The target is a bacterial L-rhamnose mutarotase, an enzyme that interconverts the α and β anomers of rhamnose. The site is a patch of β-strands and neighboring loops, where prolines and other nonpolar side chains lie among polar and charged groups.

Target sequence: MLRKAFVMSVFPDSHDEYQRRHNPIWPELAEVLKNHGAHHYSIFLDKQRNLLFGYVEVESEARWEAIAQTDVCQRWWKHMGDVMPSNPDNSPISDALDPVFYLD

The binder is a nanobody, which starts as: EVQLVESGGRLVRTGGSLRLSCAASGSTENIVEMGWFRQAPGKEREVVALITRNGISTWHADFVKGRFTISRDNAKNTVYLQMNSLKPEDTAVYYCAAFDLRLIKQYWGQGTQVTVSS

Modelled complex:
């Protein structure tokens, strides 16, 4: 299992809406994530800095990357575009975080 | 390091228009977002508008929606704030800001004064 962490941002007035859209996420998106081997997916909000910290465990980097090509993920990204900064392909602007500690 | 240079602030009448510019230079490859903040006398600095590096995603504060528009010239690495229908309460020092997500660091310009007369 590969552990992945990343940071994103959310617009200053969109904290509650971001949370509302994730509780729950679309059932079809949840199924795509699970079917591509994603586990223990958590997102945490720093309200003062408007930052989102994501953590997910994935079975395979290739299967994780394939999620981006699915229709439901593309639609989800477009749906989220009014609450957070995004790239030209609608994906969230993000940066990977380095692992520095793990305790089993 | 990133340097931000604002220009365009001046005195204008109520109802008038003004365009602010901010040129970014230096190590800008990790800047993911730029924007404008303002600080009026006796008030805290507040965010006015934000734009992503690619220029596609924008955000505007409610108190300026319909009046101010942020835009970007990627070729010149310059961000603009078009300010229409100006009101006396828009009087403030306007600061350009740039955010590096990798460093979790905000860079600031020196500010440009906008004064809206009654």
């Amino acid at each position: 299992m590969l552990r992945k962490a990343f940071v994103m941002s959310v617009f200053p007035d969109s904290h509650d809406e971001y949370q509302r859209r994730h509780n729950p996420i679309w059932p079809e998106l949840a199924e795509v994530l699970k079917n591509h081997g994603a586990h223990h997916y958590s997102i945490f909000l720093d309200k003062q800095r408007n930052l989102l910290f994501g953590y997910v465990e994935v079975e395979s980097e290739a299967r994780w990357e394939a999620i981006a090509q699915t229709d439901v993920c593309q639609r989800w990204w477009k749906h989220m575009g009014d609450v957070m900064p995004s790239n030209p392909d609608n994906s969230p602007i993000s940066d990977a975080l380095d692992p520095v500690f793990y305790l089993d | 390091e990133v340097q931000l240079v604002e220009s365009g602030g001046r005195l204008v009448r109520t109802g008038g228009s003004l365009r602010l510019s901010c040129a970014a230079s230096g190590s800008t490859e990790n800047i993911v977002e730029m924007g404008w903040f303002r600080q009026a006398p006796g008030k805290e600095r507040e965010v006015v508008a934000l734009i992503t590096r690619n220029g596609i995603s924008t955000w505007h504060a409610d108190f300026v929606k319909g009046r101010f528009t942020i835009s970007r010239d990627n070729a010149k690495n310059t961000v603009y704030l078009q300010m229409n229908s100006l009101k006396p309460e828009d009087t403030a020092v306007y600061y350009c800001a740039a955010f590096d997500l990798r460093l979790i660091k905000q860079y600031w310009g020196q500010g440009t004064q906008v004064t809206v007369s009654s």

All structures and outcomes here are computed rather than measured, with each substitution judged by how a predictive model rates the interface. Numbering runs sequentially along each chain, not by an antibody scheme. The starting nanobody cannot be placed on the target with confidence.

The first step, Phe99→Arg in the binder's CDR3, ranks better and becomes the running best. A defined complex now appears, with Arg99 donating a hydrogen bond to the backbone of target Arg49 and lying against target Leu51. Arginine probably suits this spot because its aliphatic stem can cover the leucine while its tip makes a bond that phenylalanine cannot.

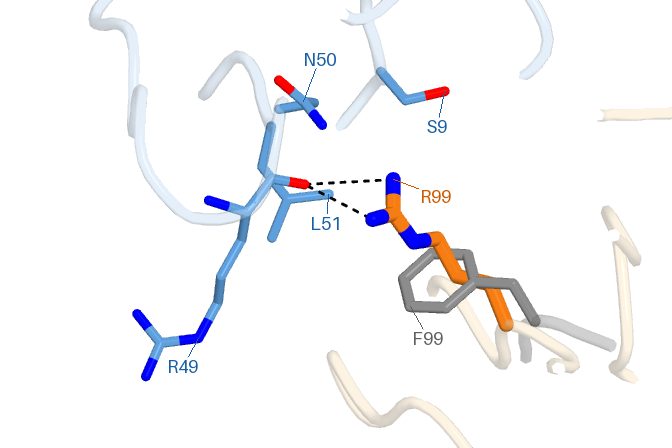
Binder Phe99→Arg, with the old side chain gray, the new one orange, and target Ser9, Arg49, Asn50 and Leu51 blue. Only one of the repeated predictions is pictured each time, with dashes for its possible hydrogen bonds; the text goes by what most predictions agree on, which may be fewer bonds.

Ser57→Arg in CDR2 ranks far worse and is dropped. The serine only grazes target Phe11, Met84, Pro85 and Ser86, and with arginine the model no longer settles on a binding mode. The interface as it stands may have trouble accommodating such a long side chain.

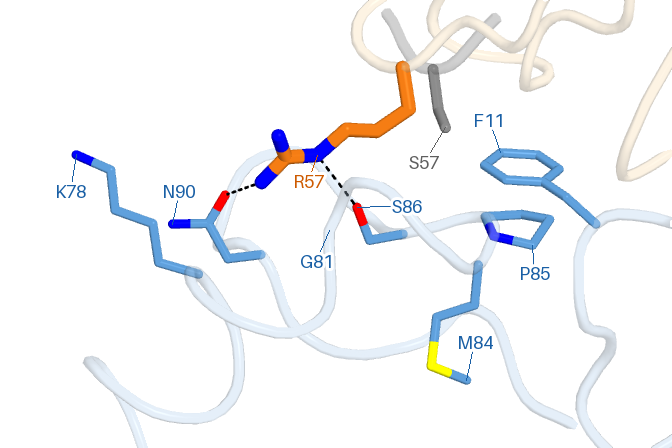
Binder Ser57→Arg, with target Phe11, Gly81, Met84, Pro85, Ser86 and Asn90.

Leu50→Ile and Thr52→Glu, made together in CDR2, are computed to be strongly unfavorable. In the running best, binder Leu50 rests on target Pro12, and binder Thr52 on target Pro85 and Ile93. The variant has no reliable placement. A carboxylate against that nonpolar pair is a plausible culprit, but the change in branching at position 50 could matter too.

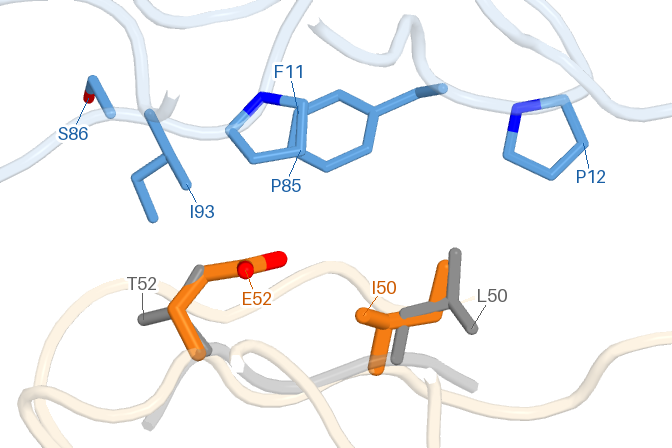
Binder Leu50→Ile and Thr52→Glu, with target Phe11, Pro12, Pro85, Ser86 and Ile93.

With Ser57→Asn, the modelled interaction gets weaker, so serine stays. Its light contacts around target Pro85 give way to an uncertain complex. Asparagine is neutral and much shorter than arginine, which suggests that charge alone does not explain the earlier result at this position.

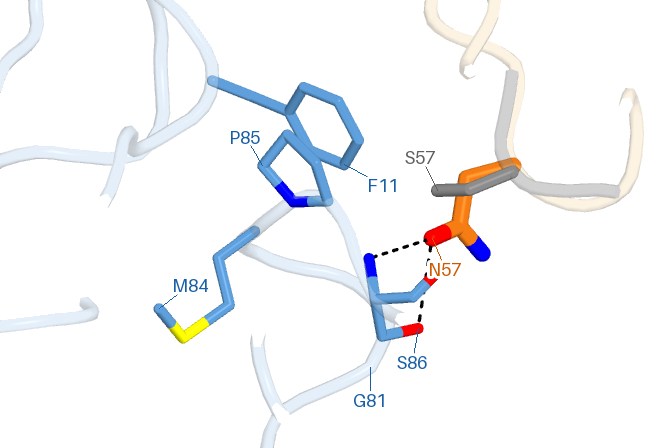
Binder Ser57→Asn, with target Phe11, Gly81, Met84, Pro85 and Ser86.

Arg99→Ala in CDR3 ranks worse. A methyl group cannot hydrogen-bond to the backbone of target Arg49 and offers little to target Leu51, and the docking becomes indefinite again. The gain from Phe99→Arg therefore seems to come from what arginine supplies, beyond the removal of a bulky ring. Arg99 is retained.

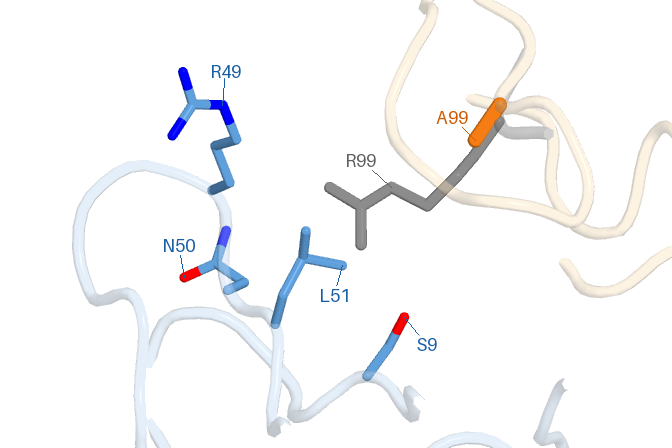
Binder Arg99→Ala, with target Ser9, Arg49, Asn50 and Leu51.

Thr52→Leu in CDR2 makes the modelled interaction much weaker. Threonine fits against target Pro85 and Ile93, whereas leucine leaves the nanobody without a trustworthy orientation. Leucine ought to suit these neighbors chemically, so the problem is more likely its size, or the loss of threonine's β-branch or hydroxyl.

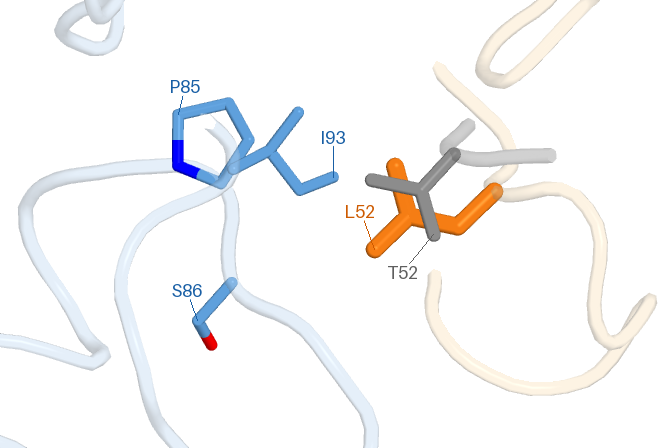
Binder Thr52→Leu, with target Pro85, Ser86 and Ile93.

Ile56→Tyr, also in CDR2, is computed to be favorable and is carried forward. Isoleucine contacts only target Pro88. Tyrosine keeps that contact, extends over target Asn87 and hydrogen-bonds to target Asn90. An aromatic ring with a polar tip seems well matched to a loop that presents a proline among asparagines.

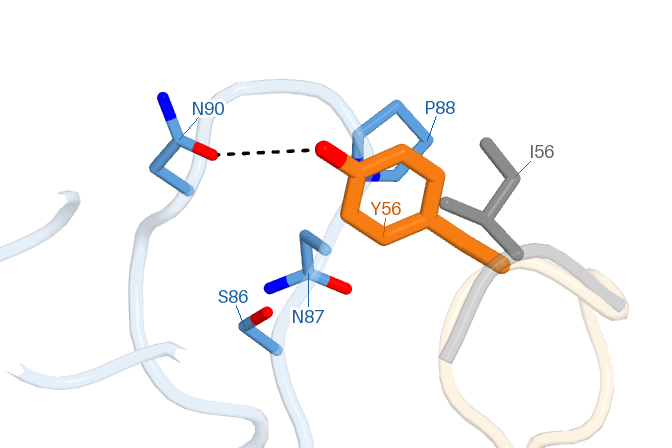
Binder Ile56→Tyr, with target Ser86, Asn87, Pro88 and Asn90.

The CDR2 pair Ser57→Tyr and Trp59→Lys ranks far worse. With Tyr56 in place, binder Ser57 hydrogen-bonds to both the backbone and side chain of target Ser86. Binder Trp59 covers target Phe11, Pro12 and Asp13 and bonds to the aspartate. The variant yields no convincing complex. Lysine might pair with an aspartate, but is a poor replacement for the broad indole, and tyrosine may crowd the other loop. Either could be responsible.

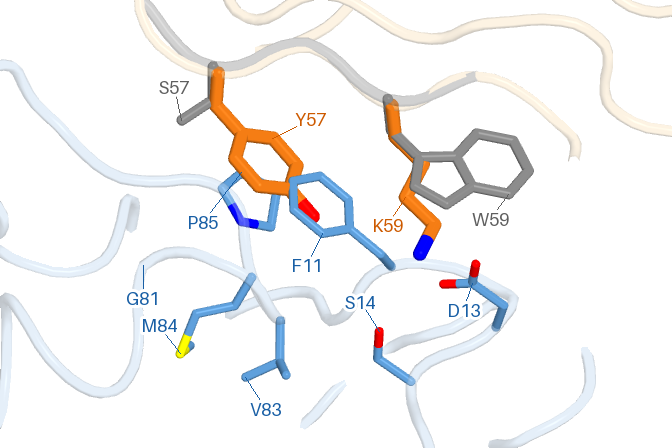
Binder Ser57→Tyr and Trp59→Lys laid onto the earlier pose, with target Phe11, Asp13, Gly81, Met84 and Pro85.

Arg102→Ser in CDR3 leaves the ranking essentially unchanged and is not adopted. Arginine lies against target Asp95, which serine hardly reaches. Elsewhere, binder Ser57 gains contact with target Pro85, while binder Leu101 loses target Met8. These shifts may offset each other, or the arginine may simply contribute little.

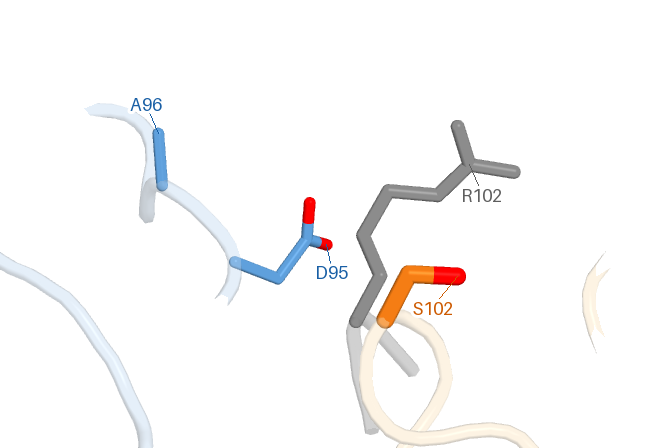
Binder Arg102→Ser, with target Asp95 and Ala96.

Combining Leu50→Arg in CDR2 with Leu101→Asn in CDR3 is computed to be highly unfavorable. Binder Leu50 covers target Pro12, and binder Leu101 nestles among target Val7, Met8, Ile93 and Ser94. With both made polar, the model cannot dock the nanobody with any certainty. Lost hydrophobic packing is the likely reason, though the cost cannot be divided between the two.

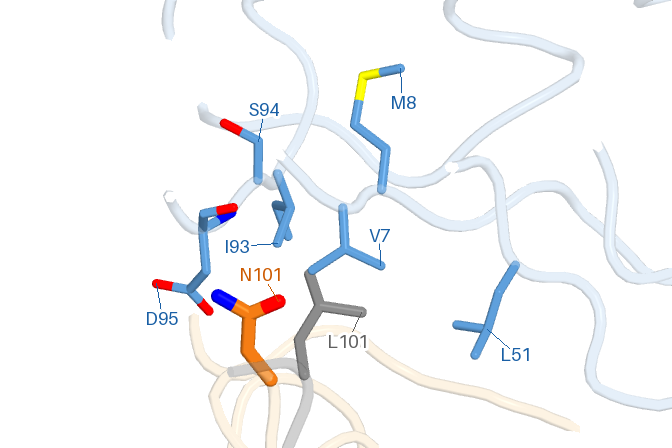
Binder Leu101→Asn laid onto the earlier pose, with target Val7, Met8, Leu51, Ile93, Ser94 and Asp95.

Ser57→Arg comes up again, ranks better and joins the running best. Where serine bonds only to target Ser86, arginine lies along target Gly81 and Ser86 and hydrogen-bonds to the Gly81 backbone, Ser86 and Asn90. This same substitution ranked far worse earlier, and the only sequence difference now is Tyr56. The tyrosine plausibly seats CDR2 so that the arginine can reach its partners. A rejected substitution can deserve another try once a neighbor changes.

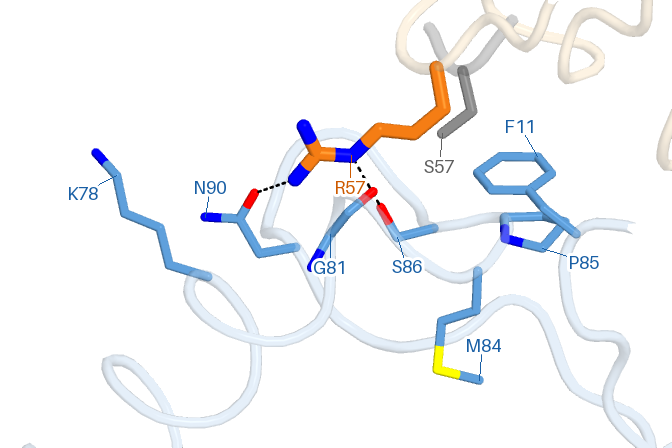
Binder Ser57→Arg, with target Phe11, Lys78, Gly81, Ser86 and Asn90.

With Val32→Ala in CDR1 and Arg102→Lys in CDR3, the modelled interaction gets stronger, and both are kept. Valine sits against target Ile93, which alanine only brushes, while lysine contacts target Asp95 much as arginine does. These contacts do not explain the gain, and neither substitution can be credited alone.

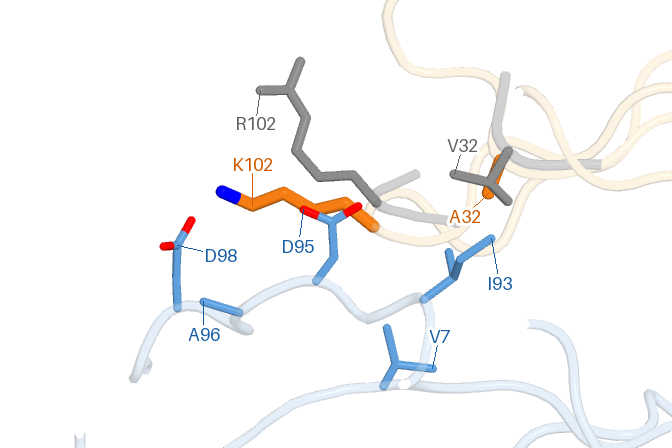
Binder Val32→Ala and Arg102→Lys, with target Val7, Ile93, Asp95, Ala96 and Asp98.

Lys105→Tyr in CDR3 ranks far worse. Neither side chain has a persistent contact with the target, so the effect is presumably indirect. In the variant, binder Asp100 comes close to target Asp95. Losing the lysine may alter the loop's shape or charge balance and leave two carboxylates repelling each other.

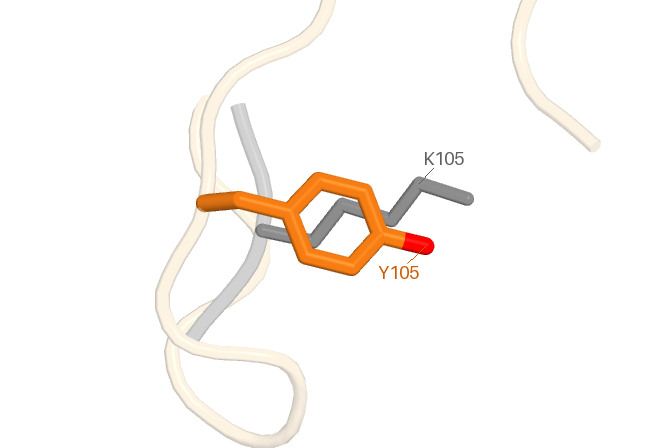
Binder Lys105→Tyr, with no target residue near enough to draw.

After Leu101→Val in CDR3, the modelled interaction is much weaker. Leucine reaches target Val7, Met8, Ile93 and Ser94, whereas the shorter valine merely skims target Asp95. The contacts rearrange, with binder Leu103 taking over target Val7 and Met8 and binder Lys102 forming a salt bridge to target Asp95. That apparently does not compensate, which suggests that leucine's reach and shape matter as well as its hydrophobicity.

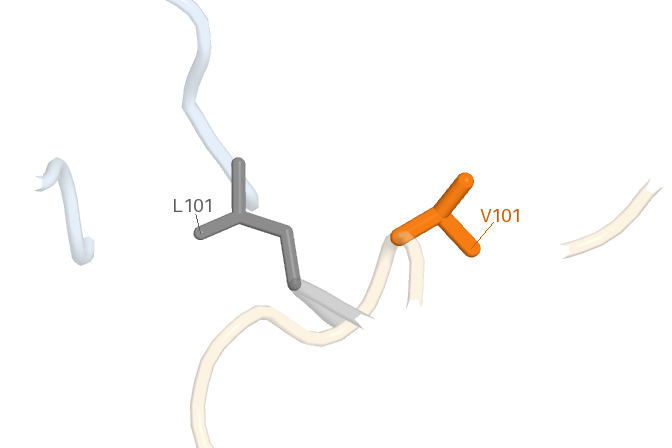
Binder Leu101→Val, with the old binder laid onto the new pose and no target residue near enough to draw.

Asn54→Phe in CDR2 is computed to be very unfavorable. Asparagine touches target Pro88, and with phenylalanine the binding mode is no longer well defined. Aromatic rings often stack well on proline, but binder Tyr56 already lies against this one, and there may be no room for a second ring.

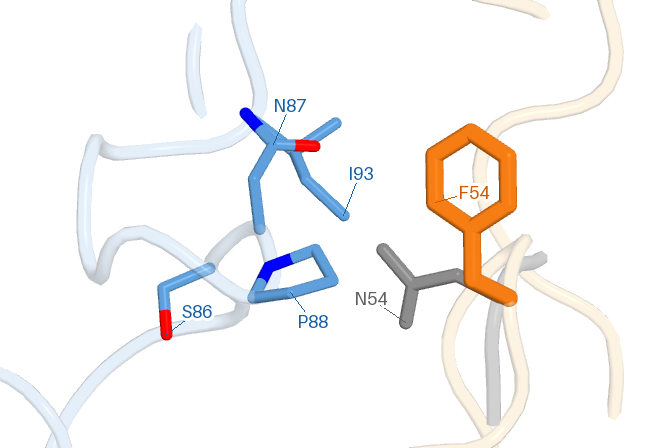
Binder Asn54→Phe laid onto the earlier pose, with target Ser86, Asn87, Pro88 and Ile93.

Ile104→Lys in CDR3 ranks far worse. Both side chains contact target Phe53, but with lysine, binder Leu101 loses target Ser94 and binder Asp100 again approaches target Asp95. A flexible, charged chain probably holds the loop on this aromatic surface less well than a branched hydrocarbon does.

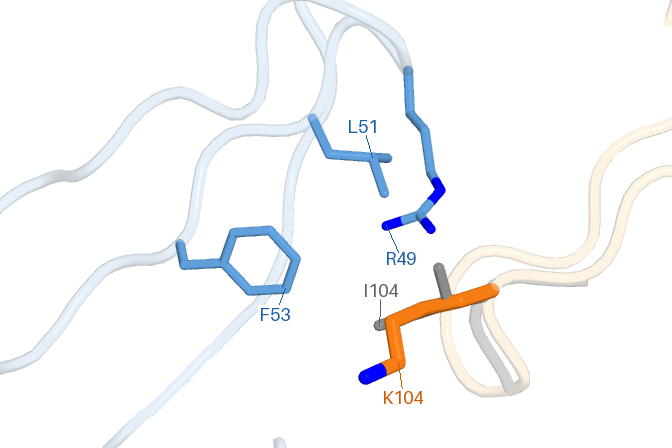
Binder Ile104→Lys, with target Arg49, Leu51 and Phe53.

Asn54→Ser in CDR2 is computed to be favorable and is kept. Serine touches target Pro88 just as asparagine does, so no new contact accounts for the improvement. Taken with the phenylalanine result, it suggests that a small side chain fits most comfortably here.

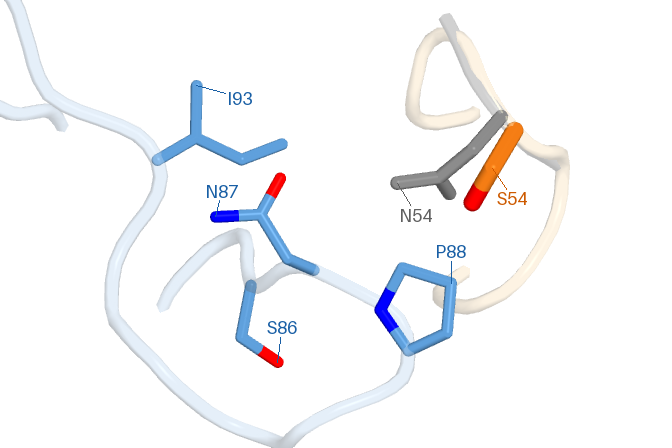
Binder Asn54→Ser, with target Ser86, Asn87, Pro88 and Ile93.

The best design overall carries Val32→Ala, Asn54→Ser, Ile56→Tyr, Ser57→Arg, Phe99→Arg and Arg102→Lys. It ranks far better than the start, and its interface is predicted with confidence.

Final sequence: EVQLVESGGRLVRTGGSLRLSCAASGSTENIAEMGWFRQAPGKEREVVALITRSGYRTWHADFVKGRFTISRDNAKNTVYLQMNSLKPEDTAVYYCAARDLKLIKQYWGQGTQVTVSS

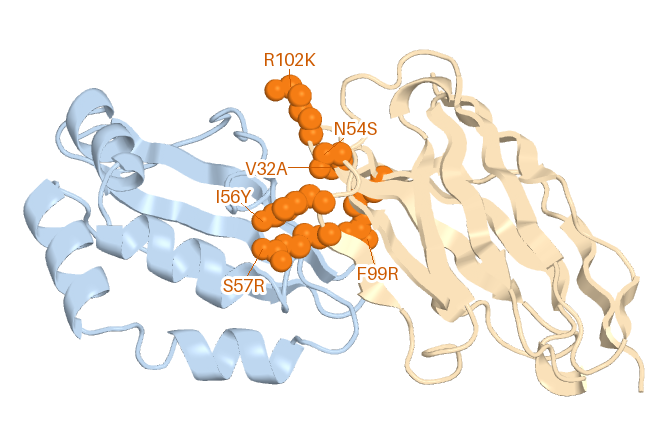
The whole final complex, with the target pale blue, the binder pale orange and the side chains that differ from the start as orange spheres.

The predictions favor a binder that holds the target's proline-bearing loops with CDR2 and its strands with CDR3. In CDR2, they favor tyrosine at 56, against target Asn87, Pro88 and Asn90, and arginine at 57, bonding to target Gly81, Ser86 and Asn90, though the arginine helps only once the tyrosine is present. The nearby binder positions do best compact, with threonine at 52 and serine at 54. Around target Pro12, the modelled interface uses the nonpolar surfaces of binder Leu50, Trp59 and framework Val47, although no step tests these singly.

In CDR3, the predictions favor arginine at 99 to reach the backbone of target Arg49, leucine at 101 against target Val7, Met8 and Ile93, and isoleucine at 104 on target Phe53. Binder position 102, beside target Asp95, appears more tolerant. They disfavor added bulk at binder positions 52 and 54, a shorter side chain at 99 or 101, lysine at 104 and tyrosine in place of Lys105. Substitutions that bring binder Asp100 toward target Asp95 also look best avoided, although nearby like charges are not always prohibitive, since the best design still has framework Asp62 close to target Asp13.